Interviewer: How does an antibody grip a site where greasy leucine and methionine side chains sit among lysines, whose charged tips need water or a polar partner? That is the problem posed by the YcgL domain-containing protein CSA49_04185, from a Gammaproteobacteria bacterium.

The target sequence is: MTEPSVSSKILCSIYRSSKQEGMYIYVPKEQGLEQVPDTLLKKIGTSEHVMDLLLTADRTLARADVNEVMQQLSEQGFYLQMPPGDSLKNSF

The starting antibody Fv is: VH: EVQLVESGGGLIQPGGSLRLSCAASGLTFKNSFFSWVRQAPGKGLEWVSVIITERNALYADSVKGRFTISRDNSKNTLYLQMNSLRAEDTAVYYCAREKDSTFSWGQGTLVTVSS VL: DIQMTQSPSSLSASVGDRVTITCQASQDIGNFLNWYQQKPGKAPKLLIYDAKKLQTGVPSRFSGSGSGTDFTFTISSLQPEDIATYYCQQHYGFTTTFGQGTRLEIK

This is the structural model for those sequences.
Amino acid sequence: MTEPSVSSKILCSIYRSSKQEGMYIYVPKEQGLEQVPDTLLKKIGTSEHVMDLLLTADRTLARADVNEVMQQLSEQGFYLQMPPGDSLKNSF
Amino acid sequence: EVQLVESGGGLIQPGGSLRLSCAASGLTFKNSFFSWVRQAPGKGLEWVSVIITERNALYADSVKGRFTISRDNSKNTLYLQMNSLRAEDTAVYYCAREKDSTFSWGQGTLVTVSS
Amino acid sequence: DIQMTQSPSSLSASVGDRVTITCQASQDIGNFLNWYQQKPGKAPKLLIYDAKKLQTGVPSRFSGSGSGTDFTFTISSLQPEDIATYYCQQHYGFTTTFGQGTRLEIK
């Protein structure tokens, strides 16, 4: 299937995980949490709406590349923001 | 019925690489968390890695930077790429799938890292 | 990291005995704790999930209790086929960790 184009702007809703401190999930406001796997919803627990945010390529996000966020929102319907220090990492 | 079948284990020298596969059936693959758990001979169970989404994974400190977990939802297959292998990586490697607080396990594949 | 301290490390008991194994978590994990039985050469078999829920097909002599940081696994009347190593597992978040294991033998 090829609906790969990313909109020039996406209105998203941001939810905070009740179970996983520092974890957030971004979704397109129109669709909400509908496309988020239920196994993921169980792990993040009760999701508290934090804010709505209009994403554009010009917007600067504190902990993410806005273009990557918009791409994941378009491709899978959500973007999972991990807490600091939980990333794939550590050389050696 | 959920079935998980690991493959790709074998004998490798220190510093080498192996890629493990876990073929899954009887489940909705993309709605599952998958983990690798290993067990050194005569030792307990040690979590290695979990893949949360195609883009998000977590690793045990002992394998960070050397191992990469990935999934191919079109093939219902989980992978573990293991690089820079060490003797202490010798273990049976299990694929495990979490759904609804329960875990399903494969039978394991043996990785032996020895000269 | 959530550390799981399991005790005892080994246990010897007679058929018919009540067996108790404990796990302590390094932080509050709610009820997100599972118990496994593992026999030599086999994958772990899930017995108890979410601290006290019995997995389908598991005999009722197995039970679990506790929440928060302190958890107990009990075999009410030990049977010969229960010879195995037992592990607790926390699955509170996305990572999981196991207790060190309890090797159970029959006298």
């Amino acid at each position: 299937m090829t609906e790969p184009s990313v909109s020039s702007k996406i209105l998203c809703s941001i939810y905070r995980s009740s179970k996983q401190e520092g974890m957030y999930i971004y979704v397109p406001k129109e669709q909400g949490l509908e496309q988020v796997p239920d196994t993921l919803l169980k792990k993040i627990g009760t999701s508290e709406h934090v804010m709505d945010l209009l994403l554009t390529a010009d917007r600067t996000l504190a902990r993410a590349d806005v273009n990557e966020v918009m791409q994941q929102l378009s491709e899978q319907g959500f973007y999972l923001q991990m807490p600091p220090g939980d990333s794939l990492k550590n050389s050696f | 019925e959920v079935q998980l079948v690991e493959s790709g284990g074998g004998l490798i020298q220190p510093g080498g690489s192996l890629r493990l596969s876990c073929a899954a059936s009887g489940l909705t693959f993309k709605n599952s968390f998958f983990s690798w758990v290993r067990q050194a001979p005569g030792k307990g169970l040690e979590w290695v890695s979990v893949i949360i989404t195609e883009r998000n994974a977590l690793y045990a400190d002992s394998v960070k930077g050397r191992f990469t977990i990935s999934r191919d939802n079109s093939k219902n297959t989980l992978y573990l790429q293991m690089n820079s292998l060490r003797a202490e990586d010798t273990a049976v490697y299990y694929c495990a799938r979490e759904k609804d607080s329960t875990f399903s396990w494969g039978q394991g594949t043996l990785v032996t890292v020895s000269s | 990291d959530i550390q799981m301290t399991q005790s005892p490390s080994s246990l010897s008991a007679s058929v018919g005995d009540r067996v108790t194994i404990t796990c302590q978590a390094s932080q509050d994990i709610g009820n997100f704790l599972n118990w496994y039985q593992q026999k030599p050469g086999k994958a772990p078999k899930l017995l108890i999930y979410d601290a006290k829920k019995l997995q389908t097909g598991v005999p009722s002599r197995f039970s679990g209790s506790g929440s928060g940081t302190d958890f107990t696994f009990t075999i009410s009347s030990l049977q010969p086929e229960d010879i195995a190593t037992y592990y607790c597992q926390q699955h509170y978040g996305f990572t999981t960790t196991f207790g060190q294991g309890t090797r159970l033998e029959i006298k």

Designer: Every structure and binding effect here is computed, and none is measured. Numbering is sequential along each chain, and I call antibody residues heavy or light. Each variant is compared with the template, meaning the best design so far.

Interviewer: Will the target be bound less tightly after heavy Y59V and light F94K?

Designer: Yes, less tightly, the prediction says, so the template stays. Light F94, in CDR-L3, rests against target Q20, M23, L40 and K43, while heavy Y59, in CDR-H2, has no lasting contact. The variant cannot be placed reliably on the target. A lysine plausibly suits that greasy, positively charged patch poorly, but the two changes are not separated.

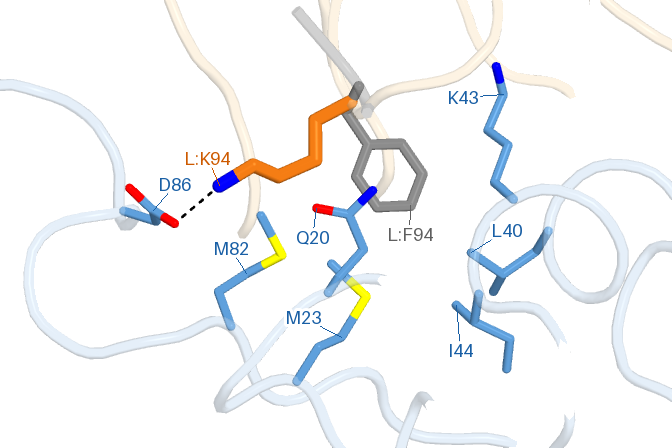
Light F94K is shown near target M23, L40 and K43, with the old side chain gray, the new one orange and target residues blue. Each close-up shows one of several predicted models, with close polar atoms joined by dashes; the text follows the consensus of the predictions, so the two can differ.

Interviewer: If the binder carried heavy D100G and light Y92L, would binding get stronger?

Designer: No, predicted binding stays about the same, and neither is kept. Heavy position 100, in CDR-H3, trades a salt bridge with target K42 for a backbone hydrogen bond to target T39. Light Y92 only brushes the target, whereas the leucine meets target F92. The pose shifts and other residues pick up target K42, which may compensate.

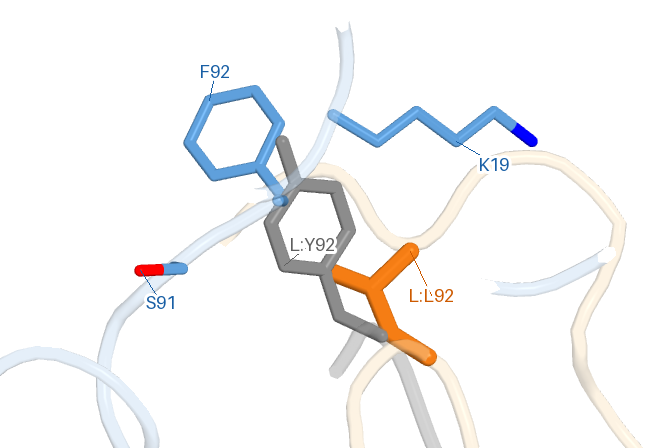
Light Y92L is shown with target K19, S91 and F92.

Interviewer: Is light F32W something I'd regret ordering?

Designer: No, it improves predicted binding and joins the template. In CDR-L1, the phenylalanine only grazes target K19, while tryptophan lies against target K42 and K43. The larger ring probably reaches the hydrocarbon stems of those lysines.

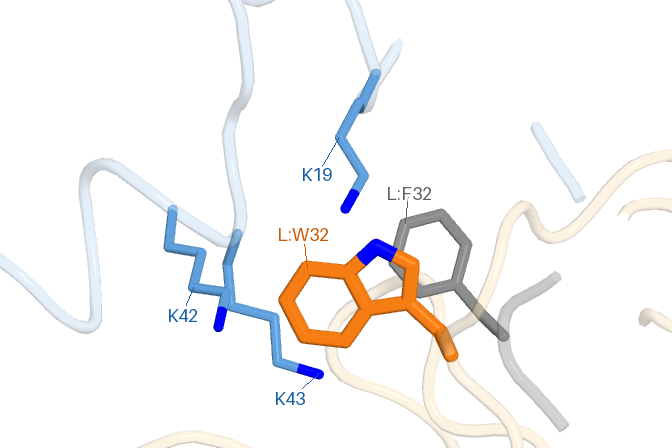
Light F32W is shown with target K19, K42 and K43.

Interviewer: Does light F94R make the association less stable?

Designer: Yes, far less stable in the prediction, so phenylalanine stays. Arginine gains a salt bridge with target D86 and contact with target M82, but leaves target L40 and K43. Heavy I52 and light Y92 also lose contacts. The new charge pair apparently cannot repay the loss of a ring seated on nonpolar surface.

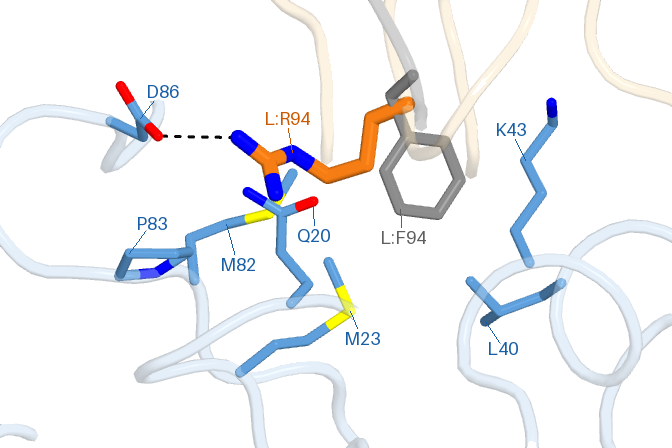
Light F94R is shown with target M23, L40, K43, M82 and D86.

Interviewer: Is binding worse or better with heavy E98D and K99Y?

Designer: Better, as modelled, and both CDR-H3 changes are carried forward. The shorter acid keeps the salt bridge with target K43, and tyrosine settles against target T39, which the lysine hardly reaches. The pose shifts, and heavy N31 gains a backbone hydrogen bond to that threonine. Removing a positive charge near the target's lysines may also help, though neither change can be credited alone.

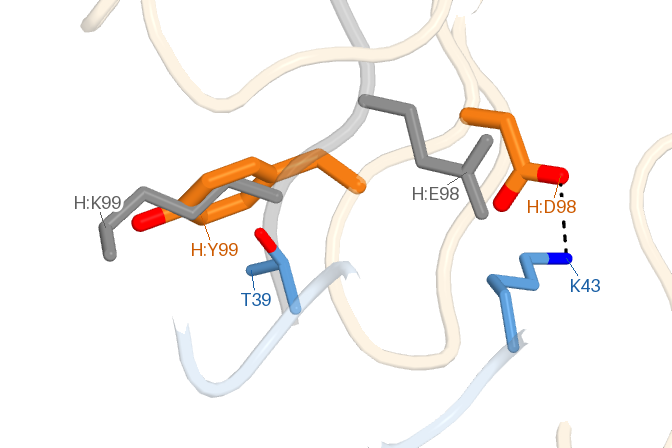
Heavy E98D and K99Y are shown with target T39 and K43.

Interviewer: Will the target be held less tightly after heavy N31D and light G93L?

Designer: No, the predicted hold is tighter, and both enter the template. Each keeps its backbone hydrogen bond and adds packing: heavy D31, in CDR-H1, against target P37, and light L93 against target Q20, K43 and I44. Heavy S101 gains a hydrogen bond to target K42. Together these seem to outweigh lost contacts with target L80 and D86.

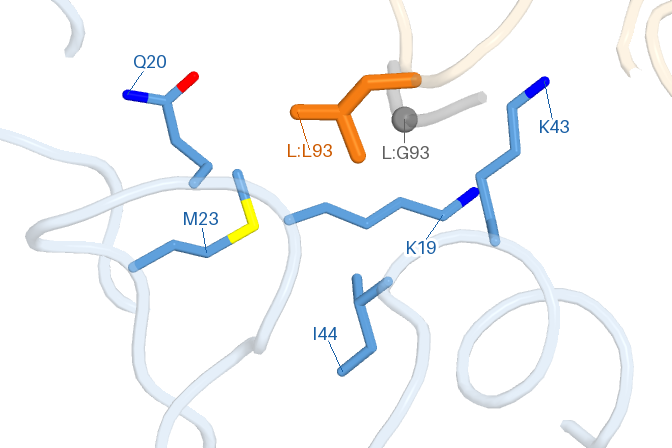
Light G93L is shown with target Q20, K43 and I44.

Interviewer: Would heavy D100L make binding stronger?

Designer: No, computed binding is about the same, so aspartate stays. Leucine gives up the packing and salt bridge with target K42 and leans on target T39 instead. That bridge looks replaceable, perhaps because pairing the charges barely repays pulling them from water.

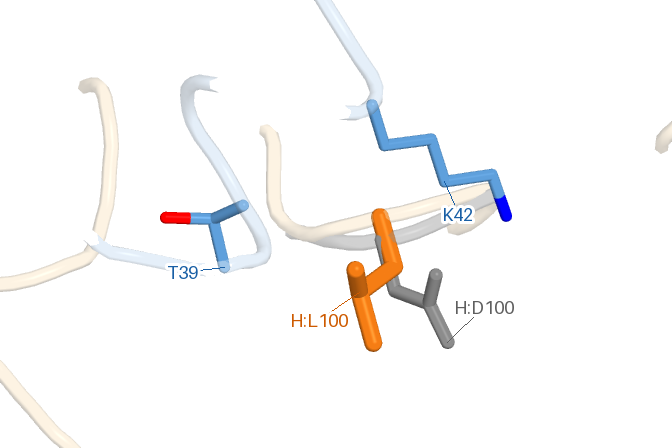
Heavy D100L is shown with target T39 and K42.

Interviewer: Would I regret ordering heavy F33L with heavy T102V?

Designer: Not really; predicted binding is essentially unchanged, and the template stands. Heavy F33, in CDR-H1, covers target T39, L40 and K43. Leucine lets go of target L40, but heavy I52 picks it up, amid other gains and losses that may cancel. Heavy position 102 makes no steady contact either way.

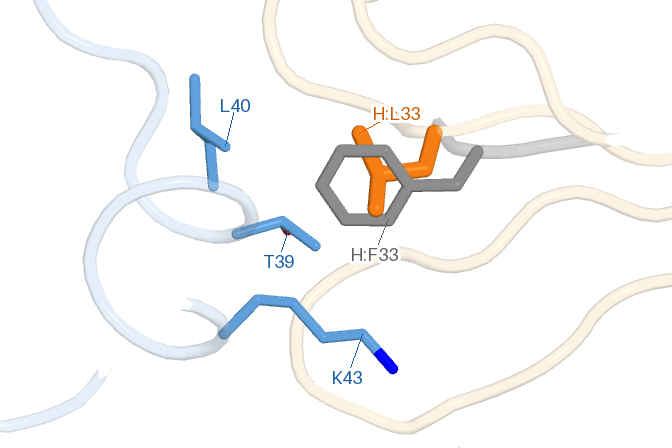
Heavy F33L is shown with target T39, L40 and K43.

Interviewer: Do heavy F33Y and D100Q make the complex less stable?

Designer: Yes, it is predicted to be less stable, and both are dropped. Tyrosine adds hydrogen bonds to target T39 and the backbone of target L40, but no longer packs against that leucine. Glutamine loses the salt bridge with target K42. Since other variants tolerate losing that bridge, I suspect the cost of burying a hydroxyl, though this pair does not isolate it.

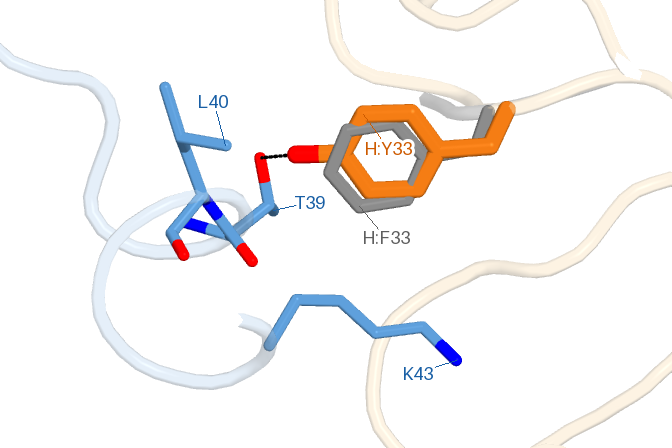
Heavy F33Y is shown with target T39, L40 and K43.

Interviewer: Is binding worse or better with light L93I and F94Y?

Designer: Far worse, by prediction, so neither is kept. Isoleucine touches target K19 and Q20 but loses target K43 and I44, including the backbone hydrogen bond. Tyrosine gains a backbone hydrogen bond to target Q20 but leaves target L40 and I44, and the pose shifts. Branching near the backbone, the added hydroxyl, or both may unseat the loop from this nonpolar patch.

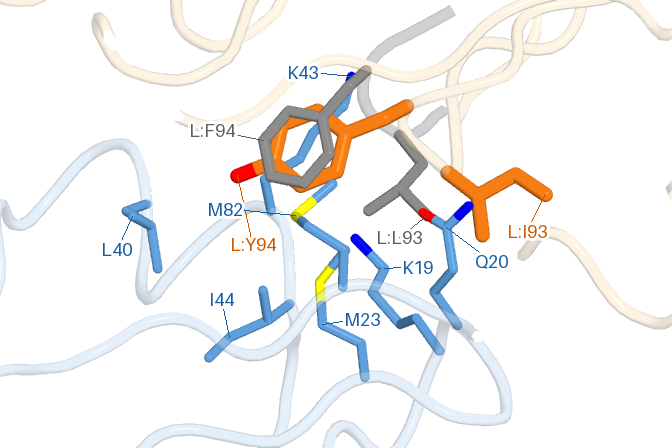
Light L93I and F94Y are shown with target Q20, M23, L40, K43 and I44.

Interviewer: Will the target be bound less tightly after heavy F33I and light W32F?

Designer: No, about equally tightly as computed, and the template stays. Isoleucine retains only target T39, and the smaller light-chain ring only target K42. Light F94 gains target L80 and M82, while other contacts disappear. Given tryptophan's earlier benefit, the contacts don't fully explain this tie.

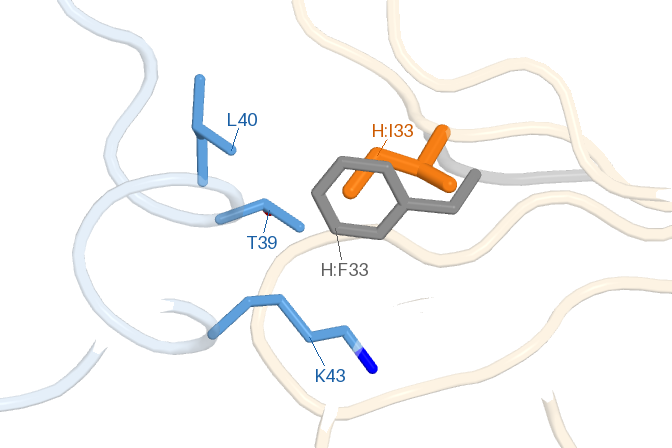
Heavy F33I is shown with target T39, L40 and K43.

Interviewer: If the binder carried light L93D, would binding get stronger?

Designer: No, it is expected to weaken, so leucine stays. Aspartate merely skims target Q20 and K43, giving up the leucine's packing and its backbone hydrogen bond to target K43. A short, strongly hydrated side chain is probably a poor cover for the surface around target I44.

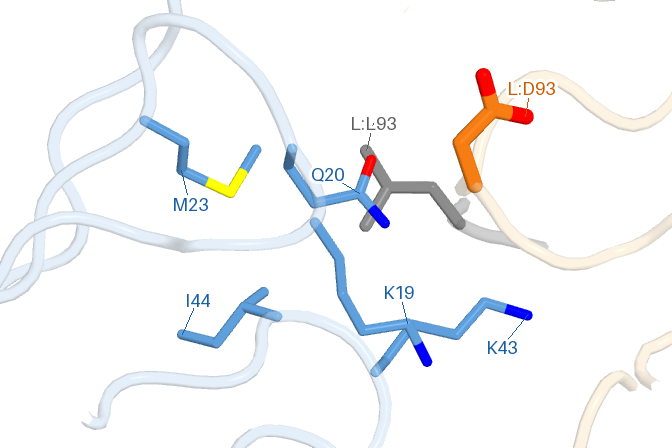
Light L93D is shown with target Q20, K43 and I44.

Interviewer: Are light W32Q and L93E an order I'd regret?

Designer: Not really; modelled binding is about level, and neither is adopted. Glutamine swaps packing against target K42 and K43 for a hydrogen bond to target K19, and glutamate makes only glancing contact where leucine fits closely. In the shifted pose, light Y92 and F94 form backbone hydrogen bonds to target Q20, which may make up the difference.

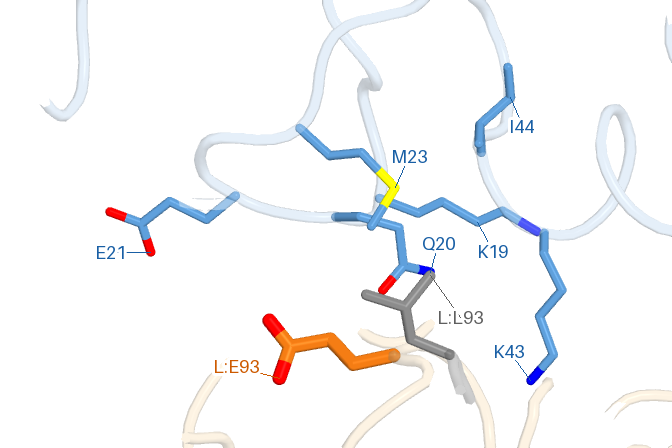
Light L93E is shown with target K19, Q20, K43 and I44.

Interviewer: Do heavy D98Q and light Y92Q make the association less stable?

Designer: Yes, predicted stability falls a long way, and the template is retained. Heavy Q98 cannot form the salt bridge with target K43, and light Q92 loses the packing and backbone hydrogen bond to target K19. The pose shifts and sheds further packing. Surrounding target K43 without a countercharge could be costly, but either change may contribute.

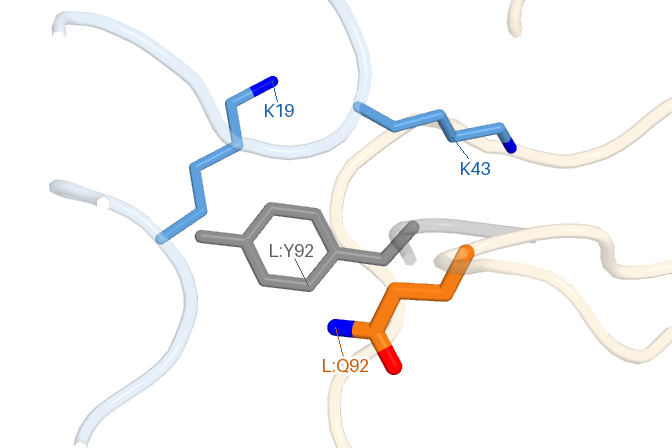
Light Y92Q is shown with target K19 and K43.

Interviewer: Is binding worse or better with heavy L58E and light L93E?

Designer: Worse, in the prediction, so both leucines stay. Heavy L58, in CDR-H2, touches target M82 and D86, whereas glutamate keeps only the methionine. Light E93 keeps only target Q20, and the pose shifts. Repulsion from target D86 is plausible, especially as light L93E is tolerated in another pairing, but the cause is not isolated.

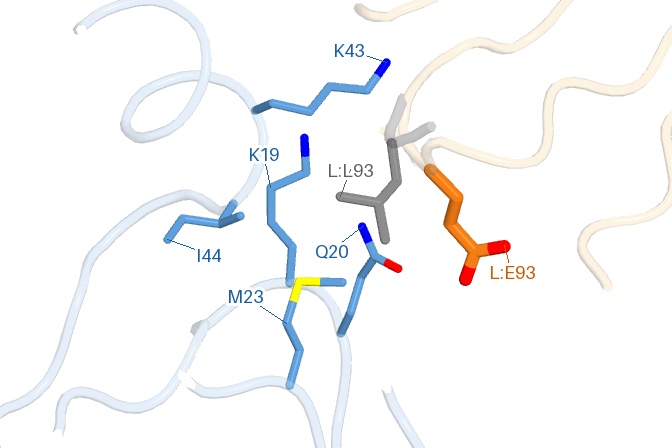
Light L93E is shown with target Q20, M23, K43 and I44.

Interviewer: Which design comes out best overall?

Designer: The one carrying heavy N31D, E98D and K99Y with light F32W and G93L. It is predicted to bind far better than the start, with a confidently modelled interface.

Its sequence is: VH: EVQLVESGGGLIQPGGSLRLSCAASGLTFKDSFFSWVRQAPGKGLEWVSVIITERNALYADSVKGRFTISRDNSKNTLYLQMNSLRAEDTAVYYCARDYDSTFSWGQGTLVTVSS VL: DIQMTQSPSSLSASVGDRVTITCQASQDIGNWLNWYQQKPGKAPKLLIYDAKKLQTGVPSRFSGSGSGTDFTFTISSLQPEDIATYYCQQHYLFTTTFGQGTRLEIK

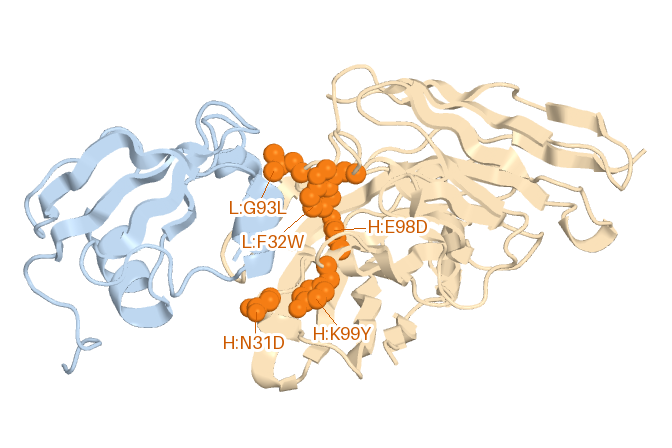
The whole final complex is shown with the target pale blue, the binder pale orange and side chains that differ from the start as orange spheres.

Interviewer: So what does this target want from a binder?

Designer: The predictions favor meeting target K43 with both charge and nonpolar surface: an acid at heavy 98, backbone hydrogen bonds from light H91 and L93, and packing from light W32, L93 and F94. Light F94 also covers target M23, L40 and I44, while light Y92 holds target K19. Heavy D31 and Y99, each gained in a pair, engage target T39, and heavy L58 lies against target M82 and D86.

There is more freedom at heavy 100, and heavy 33 accepts leucine or isoleucine in the pairings seen. The predictions argue against arginine at light 94 and aspartate at light 93. Less certainly, since these come with other changes, they disfavor lysine or tyrosine at light 94, isoleucine at light 93, tyrosine at heavy 33, glutamate at heavy 58, and glutamine at heavy 98 or light 92. Above all, they favor keeping the central nonpolar packing over trading it for an extra polar bond.